Refining an antibody against a Sporomusaceae DUF1659 protein

The starting design is an antibody Fv that sits against a DUF1659 domain-containing protein from Sporomusaceae.

Target: MAVSKAVESSKMVLRVQTGLDAAGKAVYKNVSLSGLNPAAADADVYDAATALGGLQKDTVASVLRVDQGHLTNA

Starting design: VH: QVQLKQSGPGLVQPSQSLSITCTVSGFSLTSNYDHWVRQSPGKGLEWLGVIFTAGASLYNTPFTSRLSINKDNSKSQVFFKMNSLQSNDTAIYYCARGSANEKFTIQYWGQGTLVTVSA VL: DILLTQSPVILSVSPGERVSFSCRASQSVDSISHWYQQRTNGSPRLLIKYGSQSVSGIPSRFSGSGSGTDFTLSINSVESEDIADYYCQQLYNLPLTFGAGTKLELK

Antibody residues carry H: (heavy) or L: (light), target residues have no prefix, and numbering is sequential along each chain. CDR-H2 forms backbone hydrogen bonds with the target loop at Gly35 and Asn37 and reaches the helical residues Asp44 and Ala48. H:Tyr33, H:Phe104 and CDR-L3 cover a hydrophobic patch of Ala51, Leu52 and Leu55. All structures and binding changes here are computed, not measured.

Round 1. L:Leu96, in CDR-L3, has no lasting target contact. What's the verdict on L:Leu96 to Phe?

Result: Favourable: predicted binding improves, and this becomes the baseline. The ring packs against Leu55, probably spanning a gap that leucine cannot.

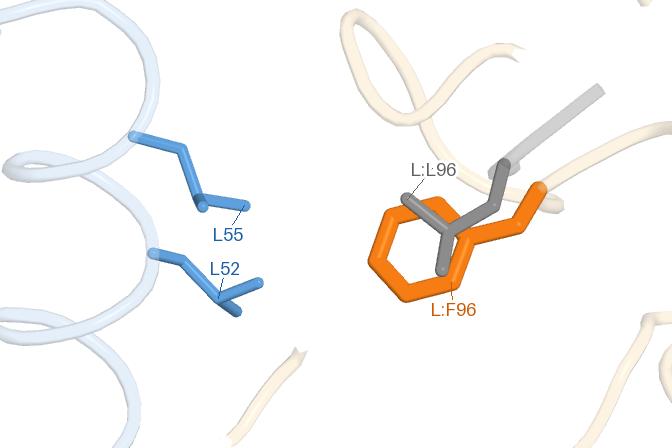
L:Leu96 to Phe beside Leu52 and Leu55, with the old side chain gray, the new one orange and target residues blue. Each close-up shows one of several predicted models, with close polar atoms joined by dashes; some don't hold up in repeat predictions, and the text doesn't count them.

Round 2. In CDR-H2, H:Phe52 rests on Ala48 and H:Ser57 hydrogen-bonds to Asn37. Does the variant with H:Phe52 to Pro and H:Ser57 to Leu bind less well than the baseline?

Result: No, it is predicted to bind about as well, and the baseline stays. The pose shifts, with proline meeting Asp44 and leucine contacting Leu36, Asp44 and Val45. This new packing may offset contacts lost by neighbouring residues.

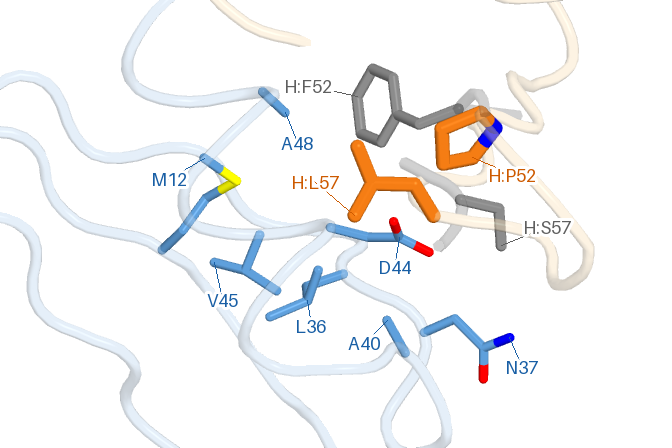
H:Phe52 to Pro and H:Ser57 to Leu near Leu36, Asp44, Val45 and Ala48.

Round 3. H:Ser57 bonds to Asn37, while H:Phe104, in CDR-H3, covers Ala51, Leu52 and Leu55. Do H:Ser57 to Lys and H:Phe104 to Leu weaken or strengthen the association?

Result: They greatly weaken the modelled association and are dropped. The antibody cannot be placed reliably, so contacts offer no explanation.

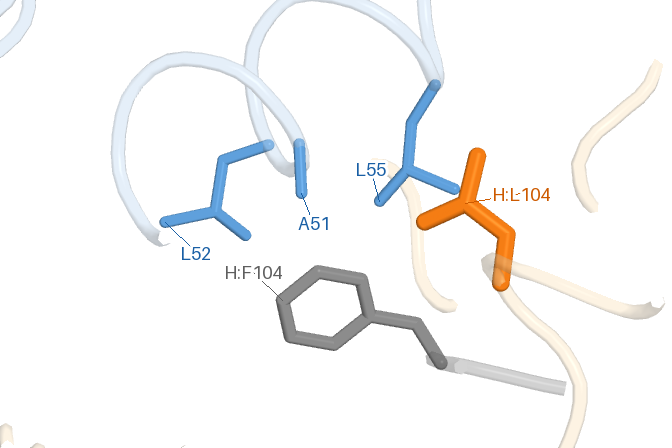
H:Phe104 to Leu, overlaid on the baseline pose, near Ala51, Leu52 and Leu55.

Round 4. The H:Gly55 backbone bonds to Asp44, and H:Leu58 touches Leu33 on a target strand. Consider H:Gly55 to Leu with H:Leu58 to Arg. Do they raise, lower or preserve binding?

Result: They sharply lower predicted binding and are discarded. No dependable pose emerges. The loop may need glycine's flexibility, or a charge may sit poorly beside Leu33.

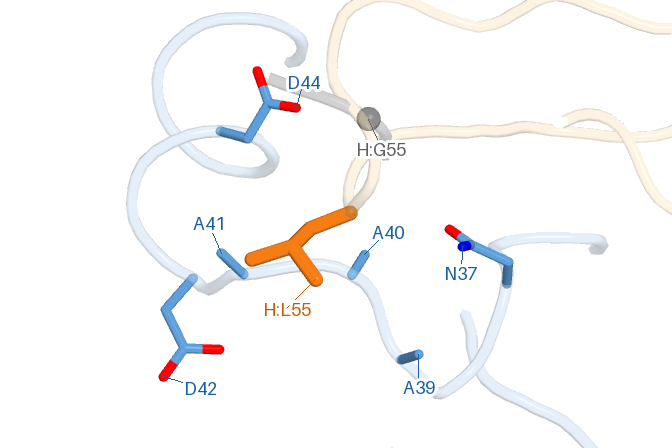
H:Gly55 to Leu, overlaid on the baseline pose, near Ala40 and Asp44.

Round 5. H:Ser57 both bonds to and leans on Asn37. What does H:Ser57 to Asp do to binding?

Result: It severely impairs predicted binding and is rejected. Aspartate still bonds to Asn37, but L:Leu94 loses Leu52. A negative charge near Asp44 may be the problem.

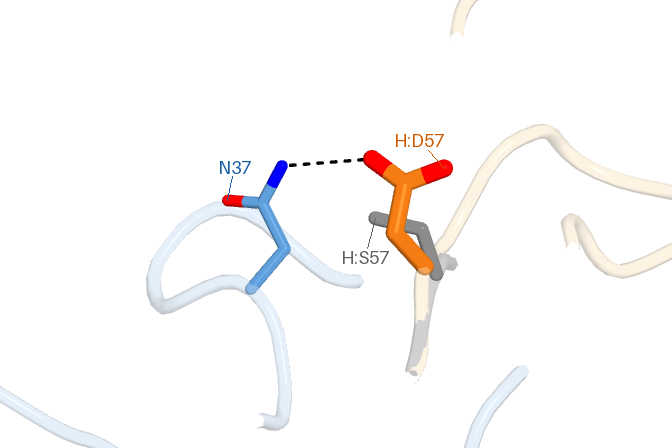
H:Ser57 to Asp beside Asn37.

Round 6. H:Leu58 touches Leu33, and L:Ile32, in CDR-L1, touches Leu55 and Gln56. What's the verdict on H:Leu58 to Met with L:Ile32 to Arg?

Result: Favourable: computed binding improves, and both join the baseline. Methionine spreads over Met12, Leu33, Gly35 and Leu36, while arginine lies against Leu55 and bonds to its backbone. Either the flexible chain's wider reach or the new hydrogen bond could be responsible.

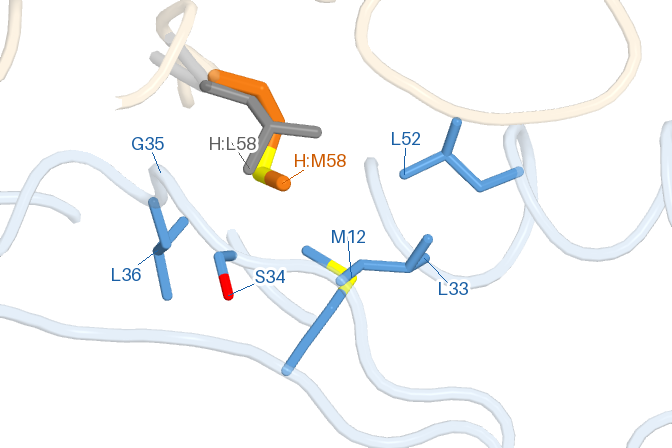
H:Leu58 to Met among Met12, Leu33, Gly35 and Leu36.

Round 7. H:Ser57 bonds to Asn37, and L:Leu91, in CDR-L3, now only grazes Leu55. Does the variant with H:Ser57 to Gln and L:Leu91 to Asn bind less well than the baseline?

Result: No, it is predicted to bind better, and both edits are kept. Glutamine retains the hydrogen bonds and adds packing against Asn37, while asparagine remains peripheral. The longer neutral amide may fit the target loop more closely.

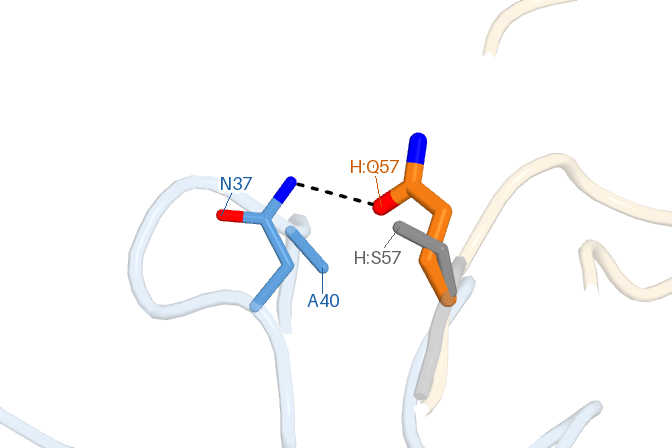
H:Ser57 to Gln beside Asn37 and Ala40.

Round 8. H:Ala54 and H:Ala56 both lie against Asp44, and H:Ala54 also touches Asp47 and bonds to it through its own backbone. Do H:Ala54 to Asn and H:Ala56 to Tyr weaken or strengthen the association?

Result: They weaken the predicted association greatly and are dropped. The binding geometry becomes uncertain. Larger side chains may not fit so close to the helix.

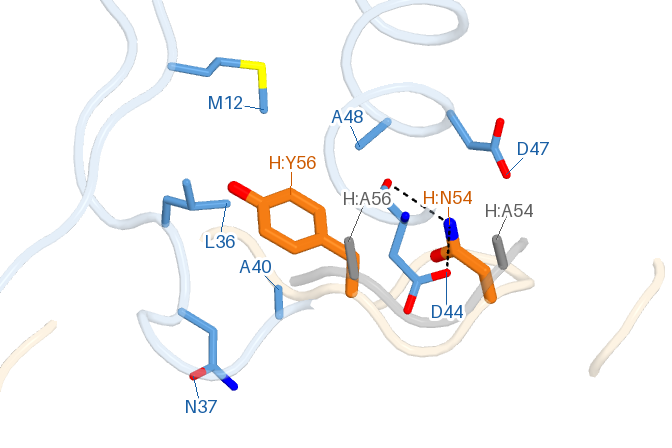
H:Ala54 to Asn and H:Ala56 to Tyr near Ala40, Asp44, Asp47 and Ala48.

Round 9. L:Leu94, in CDR-L3, packs against Leu52. Consider L:Leu94 to Ser. Does it raise, lower or preserve binding?

Result: It lowers computed binding steeply, so leucine stays. Serine loses Leu52 and merely brushes Leu33 and Ser34, probably being too short and polar to cover this hydrophobic surface.

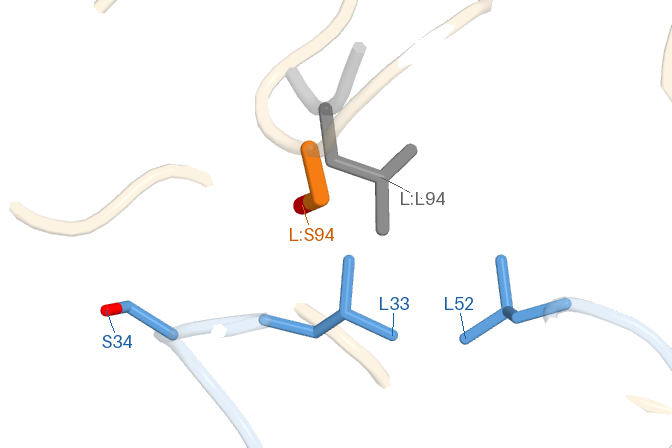
L:Leu94 to Ser near Leu33, Ser34 and Leu52.

Round 10. L:Asn91 hardly reaches Leu55. What does L:Asn91 to Asp do to binding?

Result: It leaves predicted binding about unchanged, and the baseline stands. Aspartate is just as marginal a contact, which may be why its charge is tolerated.

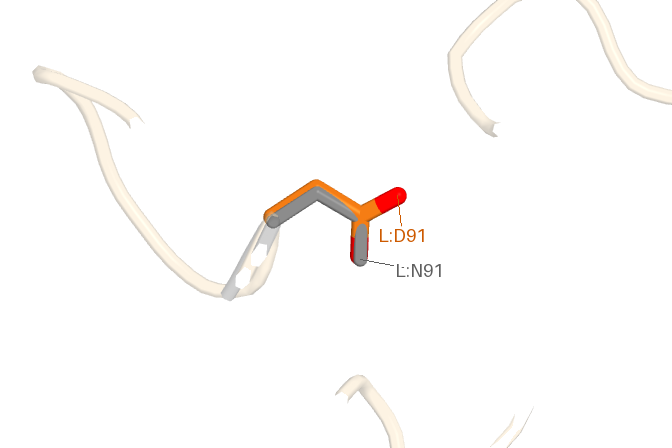
L:Asn91 to Asp, with no target residue near enough to draw.

Round 11. L:Arg32 lies against Leu55 and now bonds to the Gly54 backbone. What's the verdict on L:Arg32 to Ile?

Result: Unfavourable, with weaker predicted binding, so arginine stays. Isoleucine's side chain cannot hydrogen-bond and only skims Leu55. This reversal suggests that arginine contributes to the gain in round 6.

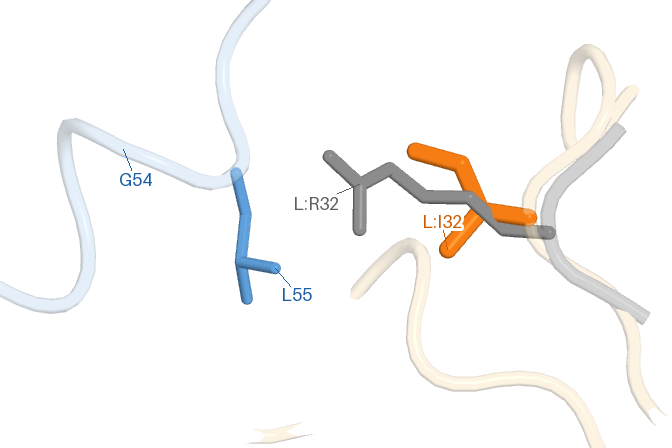
L:Arg32 to Ile beside Gly54 and Leu55.

Round 12. H:Ala56 sits against Asp44. Does the H:Ala56 to Ser variant bind less well than the baseline?

Result: Yes, less well in the prediction, and alanine is retained. Serine makes only glancing contact with Ala40, Asp44 and Ala48, and H:Ala54 loses Asp47. The hydroxyl may disturb the loop's close fit.

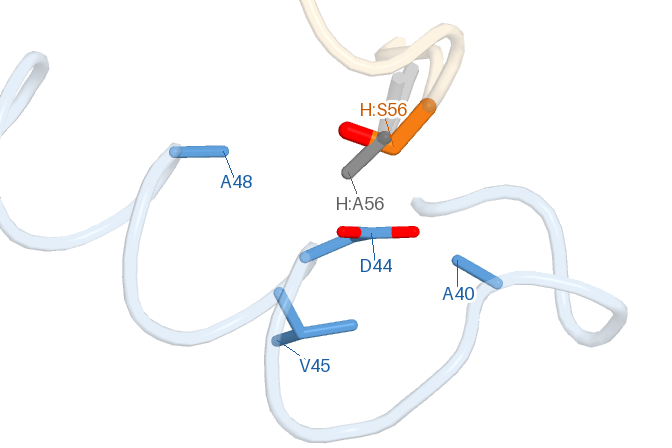
H:Ala56 to Ser near Ala40, Asp44 and Ala48.

Round 13. H:Phe52 now spans Ala48, Ala51 and Leu52, while L:Asn91 grazes Leu55. Do H:Phe52 to Leu and L:Asn91 to Leu weaken or strengthen the association?

Result: They leave the modelled association far weaker and are rejected. L:Leu91 packs against Leu55, but H:Leu52 reaches only Asp44 and Ala48, and H:Tyr33 loses Ala51. New CDR-H2 bonds to Asp44 apparently cannot replace the hydrophobic contact.

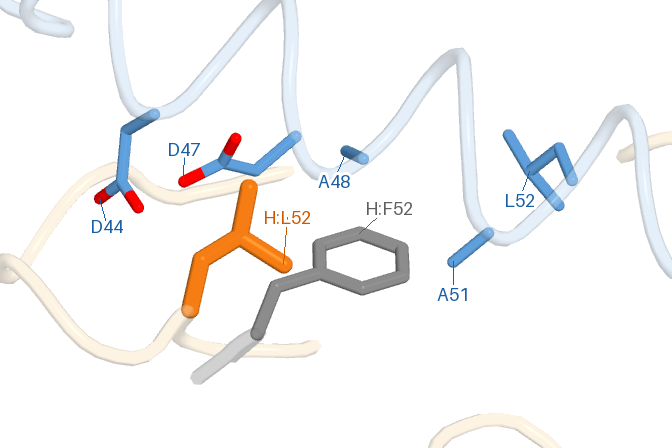
H:Phe52 to Leu near Asp44, Ala48, Ala51 and Leu52.

Round 14. H:Phe104 covers Ala51, Leu52 and Leu55. Consider H:Phe104 to Tyr. Does it raise, lower or preserve binding?

Result: It lowers predicted binding and is not kept. Tyrosine trades Leu52 for Gly54, perhaps because its hydroxyl draws the ring away from the nonpolar patch.

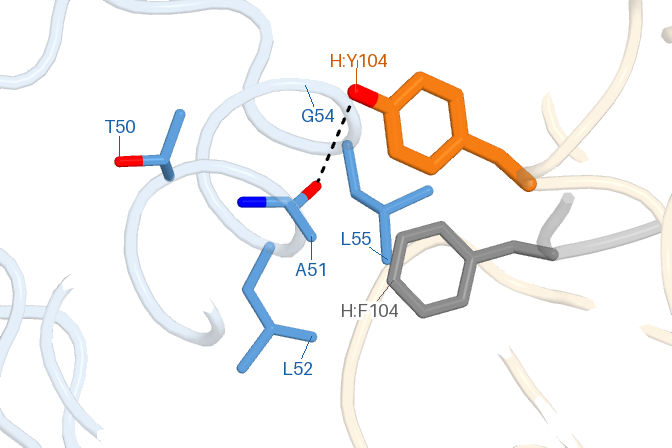
H:Phe104 to Tyr near Ala51, Leu52, Gly54 and Leu55.

Round 15. H:Tyr59 pairs its backbone with Gly35 and leans on Asn37, while H:Phe104 covers the hydrophobic patch. What do H:Tyr59 to Ser and H:Phe104 to Leu do to binding?

Result: They impair computed binding and are dropped. Serine bonds to Gly35 but gives up Asn37, and leucine holds Leu52 and Leu55 but misses Ala51. Losing either ring could explain the decline.

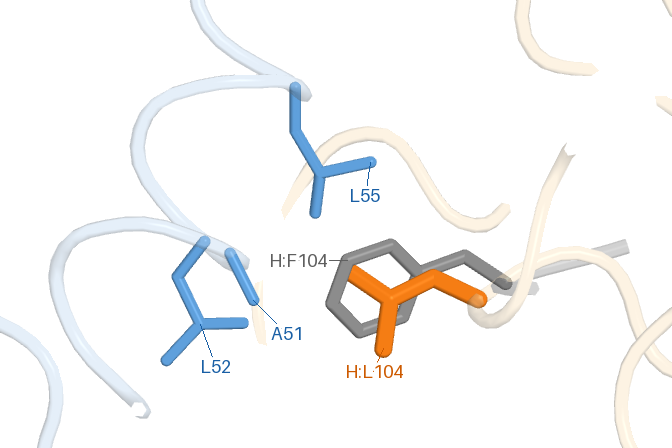
H:Phe104 to Leu beside Ala51, Leu52 and Leu55.

Round 16. L:Asn91 makes only faint contact with Leu55. What's the verdict on L:Asn91 to Leu alone?

Result: Neutral. Predicted binding is about unchanged, and the baseline stays. Leucine also just grazes Leu55. This points to H:Gln57 as the source of the gain in round 7, and to H:Phe52 to Leu as the main cause of the loss in round 13.

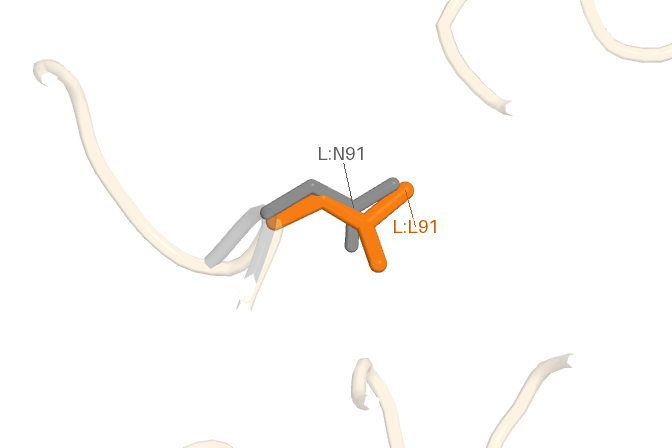
L:Asn91 to Leu, with no target residue close enough to show.

The best design is the one from round 7, combining H:Ser57 to Gln, H:Leu58 to Met, L:Ile32 to Arg, L:Leu91 to Asn and L:Leu96 to Phe. It is predicted to bind far better than the start, with a confidently modelled interface.

Final design: VH: QVQLKQSGPGLVQPSQSLSITCTVSGFSLTSNYDHWVRQSPGKGLEWLGVIFTAGAQMYNTPFTSRLSINKDNSKSQVFFKMNSLQSNDTAIYYCARGSANEKFTIQYWGQGTLVTVSA VL: DILLTQSPVILSVSPGERVSFSCRASQSVDSRSHWYQQRTNGSPRLLIKYGSQSVSGIPSRFSGSGSGTDFTLSINSVESEDIADYYCQQNYNLPFTFGAGTKLELK

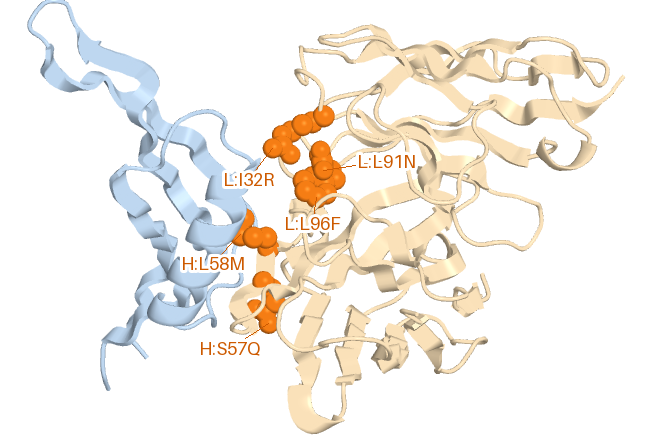
The final complex, with the target pale blue, the antibody pale orange and side chains that differ from the start as orange spheres.

What does this target want from a binder? The predictions favour hydrophobic cover from Ala48 to Leu55, supplied by H:Phe52, H:Phe104, L:Leu94 and L:Phe96, with L:Arg32 bonding to the nearby target backbone. Along the Gly35 to Asn37 loop, they favour backbone pairing through neutral H:Gln57 and through H:Tyr59, with H:Met58 packed between them, though the tyrosine and methionine are never tested alone. Small alanines appear to suit H:54 and H:56, while L:91 accepts Leu, Asn or Asp.

The predictions disfavour aspartate at H:57, serine at H:56 or L:94, and tyrosine at H:104. Removing the H:Phe52 ring also looks risky, since it is tolerated only as proline alongside H:Leu57, in a shifted pose.